# Designing a minibinder for a Fusobacterium DUF2004 protein

The target, a DUF2004 domain-containing protein from Fusobacterium sp. (possibly just one domain of it): ITKEWVDFHLEELGEVIEEEGLLKECDKKLSLDRQVLSIIKLNRIGIYPEYEDYAIWDYILDDEISGEILVIVTDKNGEIVDITWES

The starting design, an 84-residue minibinder: RPYIEFSGKPLQEAIKTGDEKKIENALIDIFEEVAKRFPSSKKHLKNNKKLAKKIAEKAVEAHKKGKNPDLFIFFFQIEKYLNQ

Computed backbone of the complex, before any changes:
């Protein structure tokens, strides 16, 4: 899911990303996919205190450019149990 | 089903400072609020504070290496998902 989320941003929003210069400080030896992941921001943290899927970490590219959320789900030990894409 | 959400912004701002204690405290604030709103989760607070310290250490390590400290908590785990 992570690759699909990144590919969406490069394919649909690539021109805006270039115009805003979001990747200008990135290591150019990295693939574009990894450059995008290097700049994502933590927007929100959700806690389900009685679930094994304990914490939800919502990452975004930029709050002005994209409404697409990369969601990392962790257990109570901070281990990833799922990665999803929400709009 | 009990659920509570928090803005990522206070944690992001703490991470930008590179100060391990500020990052740890931002996470502890979250876990203490969870325990306050859901008293049955107070039994987890000690472990959550240990997790907060571990996360803060990883974020400072990423900050020193010039990597995205917001993502570093999960950086090695995220990389394996990219190679699918």
């Amino acid at each position: 899911i992570t690759k699909e989320w990144v590919d969406f941003h490069l394919e649909e929003l690539g021109e805006v990303i270039e115009e805003e210069g979001l990747l200008k400080e990135c290591d150019k030896k990295l693939s574009l996919d990894r450059q995008v992941l290097s700049i994502i921001k933590l927007n929100r943290i959700g806690i389900y205190p009685e679930y094994e899927d304990y914490a939800i970490w919502d990452y975004i590219l930029d709050d002005e450019i994209s409404g697409e959320i990369l969601v990392i789900v962790t257990d109570k030990n901070g281990e990833i149990v799922d990665i999803t894409w929400e709009s | 089903r009990p659920y509570i959400e928090f803005s990522g912004k206070p944690l992001q701002e703490a991470i930008k400072t590179g100060d391990e204690k500020k990052i740890e405290n931002a996470l502890i604030d979250i876990f203490e609020e969870v325990a306050k709103r859901f008293p049955s989760s107070k039994k987890h607070l000690k472990n959550n504070k240990k997790l907060a310290k571990k996360i803060a250490e990883k974020a400072v390590e990423a900050h020193k290496k010039g990597k995205n400290p917001d993502l570093f908590i999960f950086f090695f785990q995220i990389e394996k998902y990219l190679n699918q």

The binder's short strand pairs with the target's strand at I45 and I47, with its N-terminal loop near target Y48 and P49. Binder helix 1 meets target L42 and N43, while helix 4 covers a hydrophobic face that includes target W57, Y59, I72 and I80. Every structure and binding outcome here is a prediction, with no affinity measurements behind it.

Each mutant is built on the best design so far and compared with it. Substitutions always refer to the binder.

## The interface rim and the paired strand

The first mutant combines F38L, S41D and Q77E, and predicted binding is about the same. In the binder, L38 keeps the loop contact with target P49, and D41 in helix 3 adds a hydrogen bond to target Y54. On helix 4, E77 still touches target I80 but loses glutamine's hydrogen bonds to target E79 and the I80 backbone. Gains and losses may cancel, and the starting design stays.

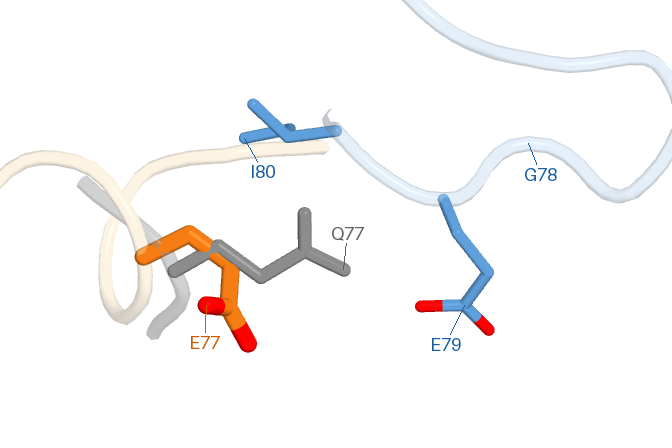
Q77E beside target G78, E79 and I80, with the old side chain gray, the new one orange and the target's residues blue. In every panel, a dashed line is a polar contact in that particular model; some don't hold up in repeat predictions, and the text doesn't count them.

Y3H, in the N-terminal loop, leaves expected affinity essentially unchanged. Tyrosine spans target G46, I47 and Y48, whereas the smaller histidine rests against Y48 only. The wider coverage seems dispensable, but the substitution is not kept.

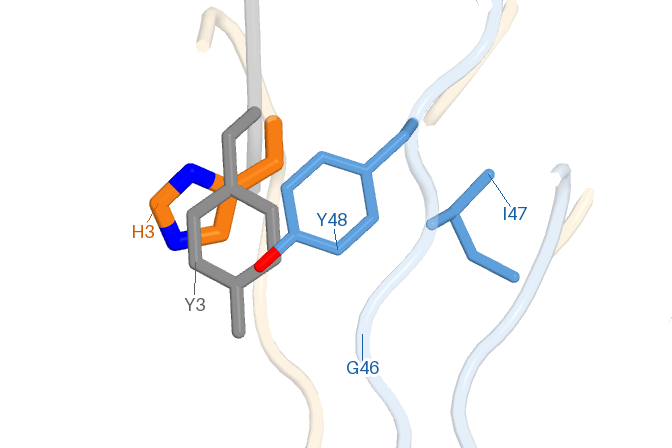
Y3H with target G46, I47 and Y48.

With Y3R, L11I and N68H, predicted binding again holds level. Binder R3 lies against target Y48 and hydrogen-bonds to it, and I11 in helix 1 reaches target I45 as well as L42. The binder loop's H68 touches target S38 and I39, but of asparagine's hydrogen bonds to the backbone of target L37, S38 and I40, it retains only the one to S38. None of these is carried forward.

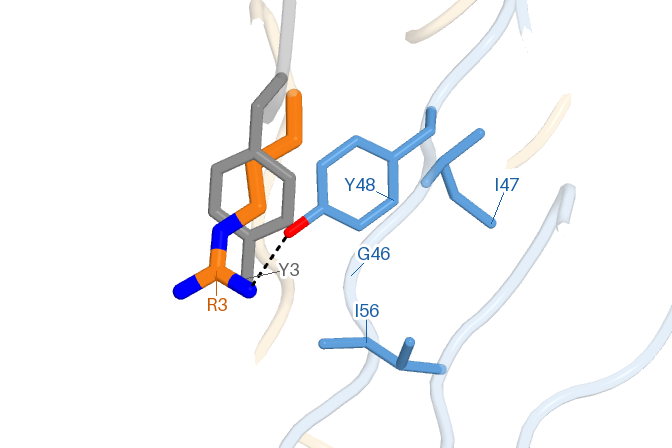
Y3R near target G46, I47, Y48 and I56.

L82I makes no appreciable difference to predicted binding. At the end of helix 4, the branched isoleucine keeps leucine's contact with target L37 and gives up the one with R34, which apparently contributes little. Leucine stays.

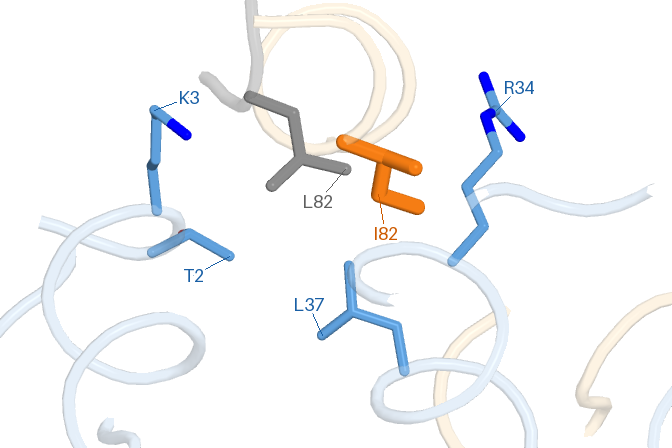
L82I near target T2, K3, R34 and L37.

Together, I4W, F6I and F74I are expected to reduce affinity sharply. Before the change, binder I4 and F6 pair with the backbone of target I47 and I45, and binder F74 sits among target W57, Y59, I72, T74 and I80. The mutant has no reliably modelled binding position, so its contacts cannot be read. Disturbing both the strand and the hydrophobic face is a plausible cause, but no single substitution can be blamed.

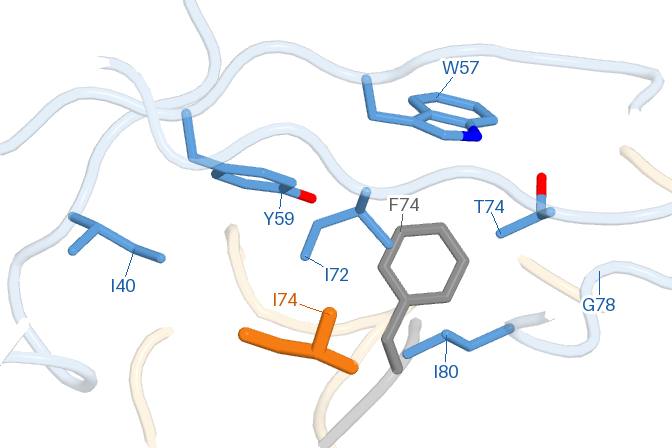
F74I amid target I40, W57, Y59, I72, T74, G78 and I80.

## Around target K41 to R44

Q12R gives stronger predicted binding and becomes the best design so far. Like glutamine, this helix 1 arginine touches target L42 and hydrogen-bonds to its backbone, but it also lies along target K41. Both are positively charged, so any benefit there presumably comes from their long aliphatic stems. Elsewhere, binder L27 and I55 gain contact with target W57, and binder N47 bonds to target N77, so the gain may be partly indirect.

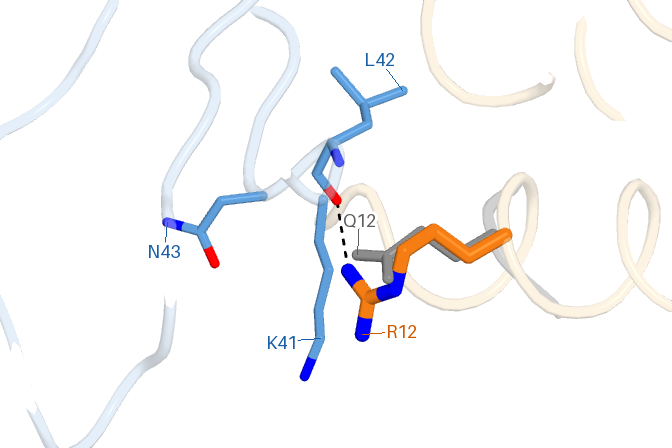
Q12R beside target K41, L42 and N43.

Predicted binding is weaker with E5K, L71I and E79D. On the binder strand, K5 puts a positive charge near target R44, where glutamate offered a complementary one. On helix 4, I71 still touches target I40 and Y59, and D79 preserves the salt bridge to target R34. Repulsion is the likeliest explanation, although it is not tested alone.

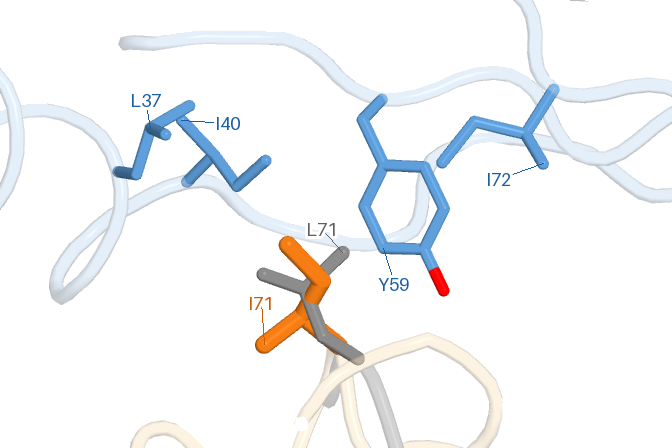
L71I with target L37, I40, Y59 and I72.

D70A on its own is expected to reduce affinity. The helix 4 aspartate touches target L42 and hydrogen-bonds to its backbone. Alanine does neither, leaving just the bond from its own backbone to target Y59. In this setting, nothing appears to compensate for the loss, and the Q12R design remains the best so far.

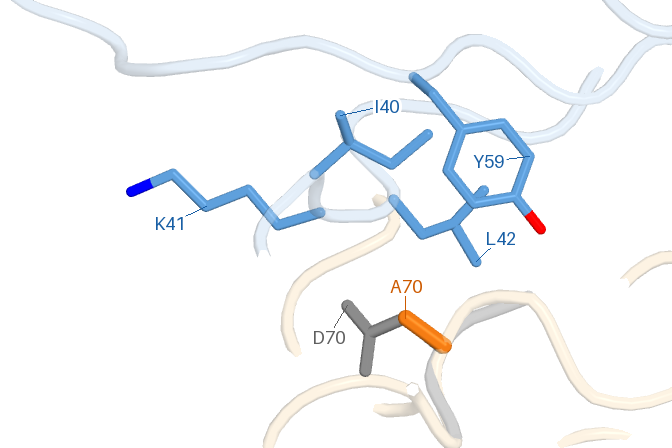
D70A near target I40, K41, L42 and Y59.

N47Q has no clear effect on predicted binding and is not retained. The longer amide on helix 3 keeps the hydrogen bond to target N77, while trading a bond to the backbone of target K76 for simple contact with that residue. Either length seems acceptable.

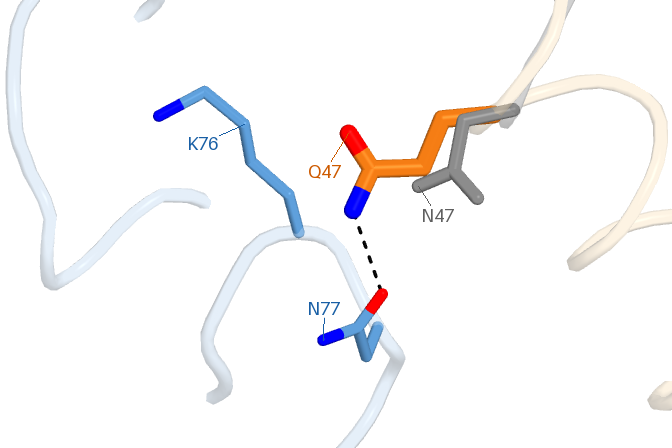
N47Q beside target K76 and N77.

The combination of P2M, G8A and D70A is expected to enhance affinity, and all three are carried forward. Binder M2 touches target P49 and E50, as proline does. In helix 1, A8 keeps glycine's backbone bond to target N43 and adds contact with L42 and N43; alanine also generally favors a helix. Binder A70 now rests against target K41 instead of bonding to L42 and Y59. Since D70A alone weakens predicted binding, its partners probably either outweigh its cost or change the fit so that alanine is accommodated.

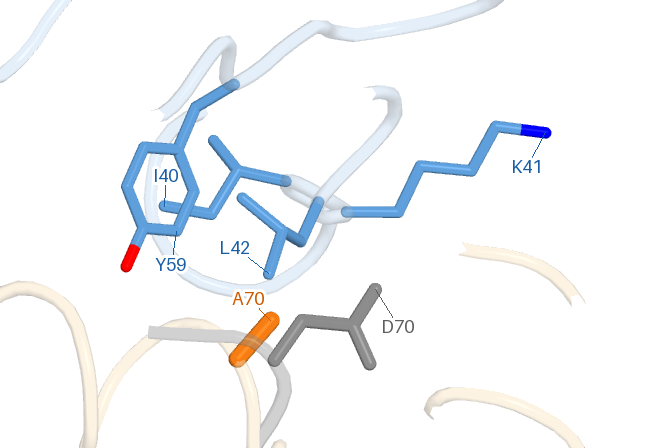
D70A with target I40, K41, L42 and Y59.

## Helix 4 and the neighboring strand

F31L, Q77R and K80H weaken predicted binding. In the best design so far, binder Q77 has settled against target W57 and I72 and hydrogen-bonds to Y59. Arginine leaves that site for target I80 and a salt bridge with E79, apparently a poor exchange. The other positions make only glancing contacts: binder L31 in helix 2 still grazes target Y54 but no longer I47, and binder H80 loses lysine's light touch on target E79 and I80.

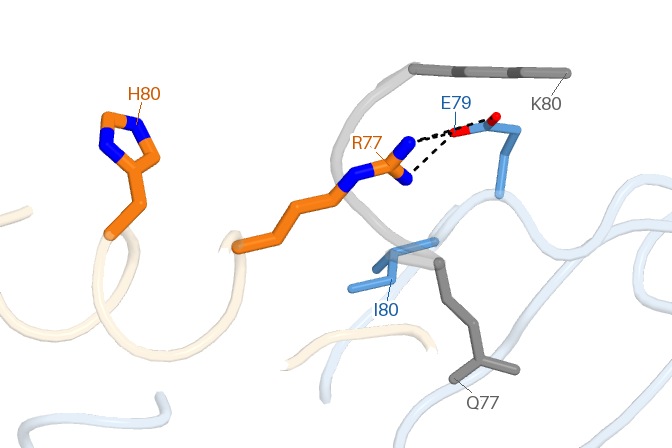
Q77R and K80H near target E79 and I80, with the old binder superimposed on the new pose.

A large drop in predicted affinity follows Y3W, F6V and F74W. Binder W3 retains contact with target G46 and Y48 only, and V6 maintains strand pairing without reaching target I47. Binder F74 nestles among target T2, I40, Y59, L70 and I72, whereas the bulkier tryptophan sits toward target W57, T74 and I80, keeping only I72 from that group. Poorer filling of both hydrophobic sites could account for the drop.

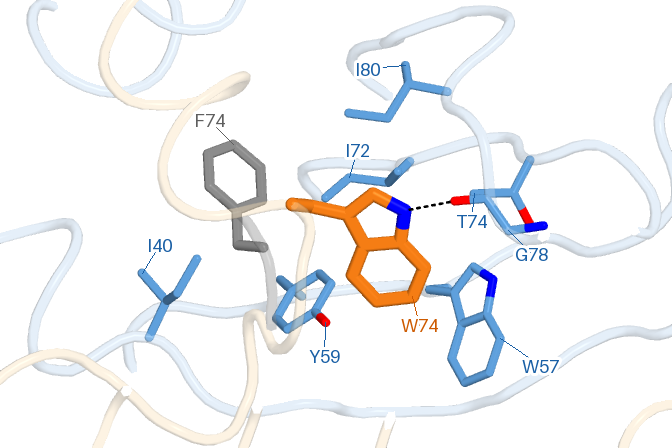
F74W among target I40, W57, Y59, I72, T74, G78 and I80.

For F38L, L71F and Y81S, predicted binding is weaker. Binder L38 adds target E50 to its contact with P49, and F71 adds target I40 to L37. However, binder S81 replaces tyrosine's packing against target I80 and I83 with a hydrogen bond to target T2. Uncovering those isoleucines is the most obvious cost, though the three effects cannot be separated.

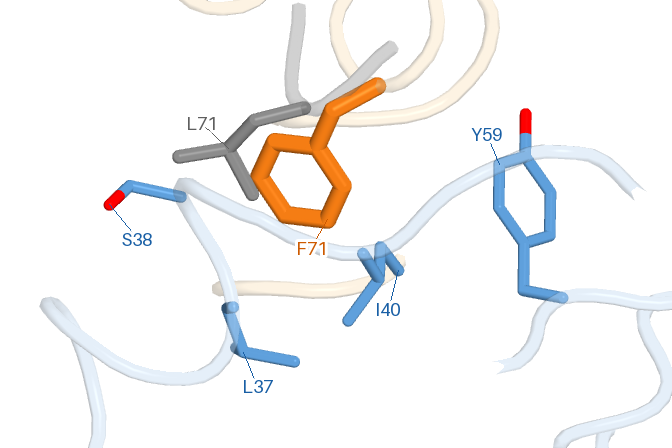
L71F beside target L37, S38, I40 and Y59.

F6M, I73L and Q77M are expected to lower affinity substantially. Binder M6 keeps the backbone bond to target I45 but loses the ring's contact with I47. Binder M77 finds no stable partner, abandoning target W57, Y59 and I72, while position 73 only skims the target either way. Flexible hydrophobic side chains seem unable to stand in for the ring and the amide together.

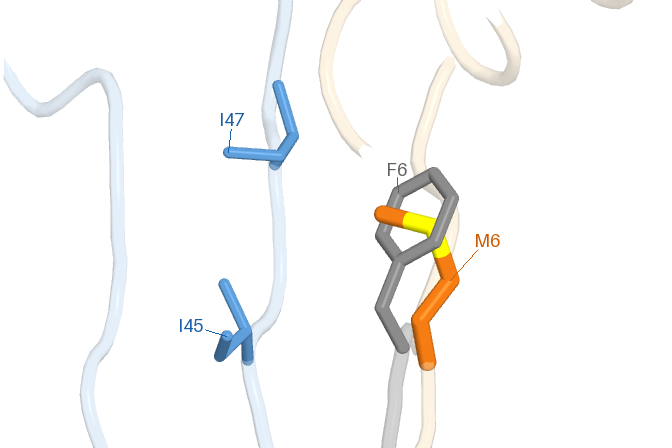
F6M next to target I45 and I47.

Predicted binding is also much weaker with R12M, S41V and A70M. Binder M12 touches target K41, but its side chain cannot donate arginine's hydrogen bond to the L42 backbone. Binder M70 leaves target K41 and bonds to Y59 through its backbone, and V41 sits more closely against target P49 than serine does. The lost arginine bond may matter, as may contacts lost by the binder's N-terminal loop.

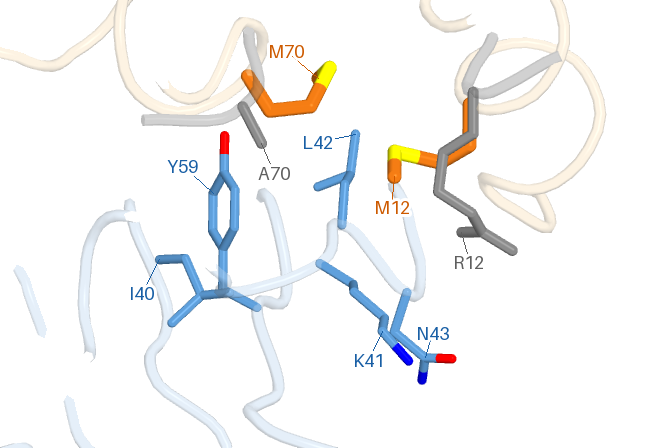
A70M and R12M around target I40, K41, L42, N43 and Y59.

The mutant carrying E5D, V34H and Q77I falls far behind in predicted affinity. Binder D5 keeps the salt bridge to target R44 but packs less against it. In helix 2, H34 bonds to the backbone of target I47 and touches P49, putting a polar ring where valine makes a nonpolar contact with I47. Binder I77 turns to target I80 and I83, so the vacated site at W57, Y59 and I72 is again a suspect.

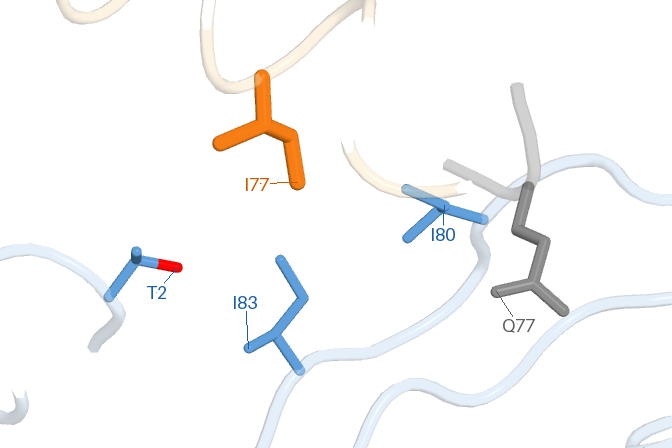
Q77I near target T2, I80 and I83, with the old binder overlaid on the new pose.

## The N-terminal segment, helix 3 and the loop before helix 4

I4G, N48Q and I55T are expected to reduce affinity. Binder G4 still pairs with target I47, though glycine generally makes a strand less stable. On helix 3, Q48 loses asparagine's hydrogen bond to target Y54, and the smaller, polar T55 no longer reaches target W57. Each could contribute.

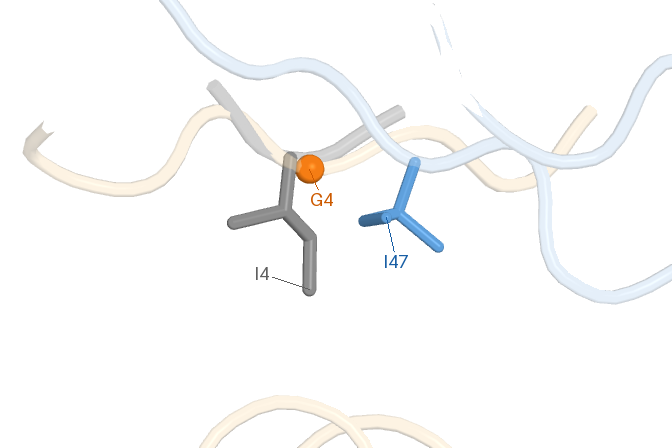
I4G opposite target I47.

With F6D, N47T and N68Y, predicted binding is far weaker. The binder shifts, and its strand changes register: M2 takes over from I4 in pairing with target I47. Binder D6, a charge poorly suited to a hydrophobic site, leaves target I45 and I47 and merely brushes N43. Binder T47 touches target Y54 and K76 but loses the bond to N77. Binder Y68 leans on target R34 and S38, without asparagine's bonds to the S38 and I40 backbone.

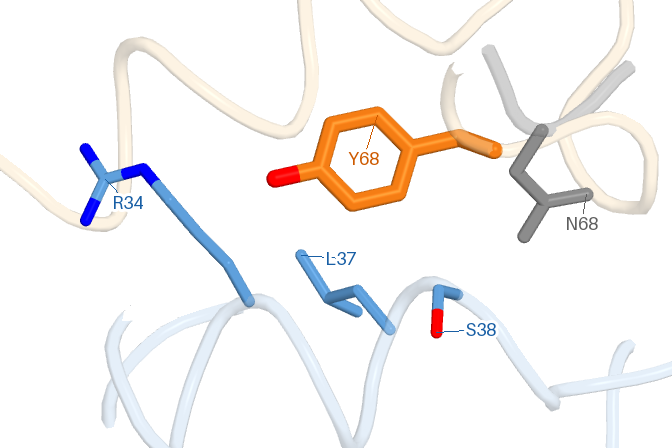
N68Y near target R34, L37 and S38, with the old binder placed on the new pose.

R1K, Y3H and S40D strengthen predicted binding, and all three are kept. Binder K1 and D40 make no lasting target contact, where arginine and serine only graze target Y51 and E50, respectively. Binder H3 narrows tyrosine's contacts to target Y48, and binder L71 gains target S38. These contacts do not explain the improvement, and Y3H alone makes little difference in the starting design.

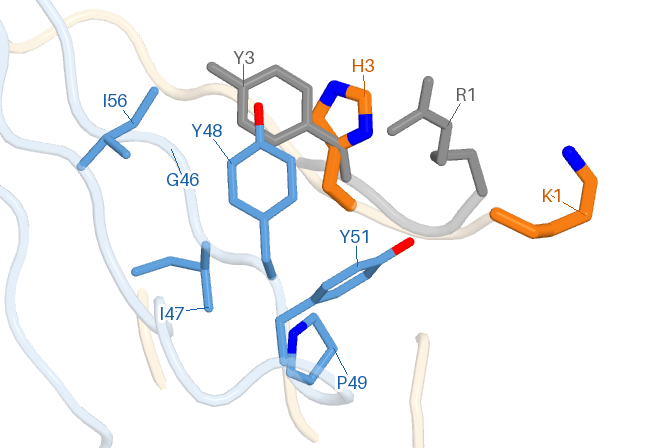
Y3H and R1K near target G46, I47, Y48, P49, Y51 and I56.

## The whole interface

The best design overall carries R1K, P2M, Y3H, G8A, Q12R, S40D and D70A. Its interface is modelled with confidence, and its predicted binding is much stronger than the starting design's.

Final sequence: KMHIEFSAKPLREAIKTGDEKKIENALIDIFEEVAKRFPDSKKHLKNNKKLAKKIAEKAVEAHKKGKNPALFIFFFQIEKYLNQ

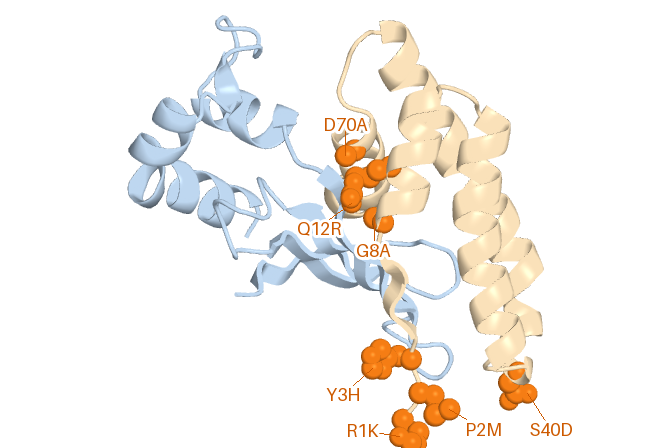
The final complex, with the target pale blue, the binder pale orange and side chains that differ from the start as orange spheres.

The predictions favor a binder strand paired with target I45 and I47, alongside a helix covering the target's hydrophobic face. On the strand, they favor binder I4, an acidic E5 facing target R44, and F6 against target I47. Every mutant replacing F6 has much weaker predicted binding, although each carries other substitutions too.

On helix 4, they favor F74 in the pocket around target I40, Y59, L70 and I72, Q77 bonding to target Y59, and an aromatic Y81 over target I80 and I83. These preferences also rest on combined substitutions. Near target L42, binder R12 is the only isolated improvement, while the small A8 and A70 are favored as a set with M2. Binder N48 and N68 supply short amides for hydrogen bonding, and I55 provides nonpolar contact with target W57. Binder positions 3, 47 and 82 tolerate some variation.

The predictions argue against a positive charge facing target R44, polar replacements on the hydrophobic contacts, resizing F6 or F74, and removing D70's hydrogen bond without compensating changes.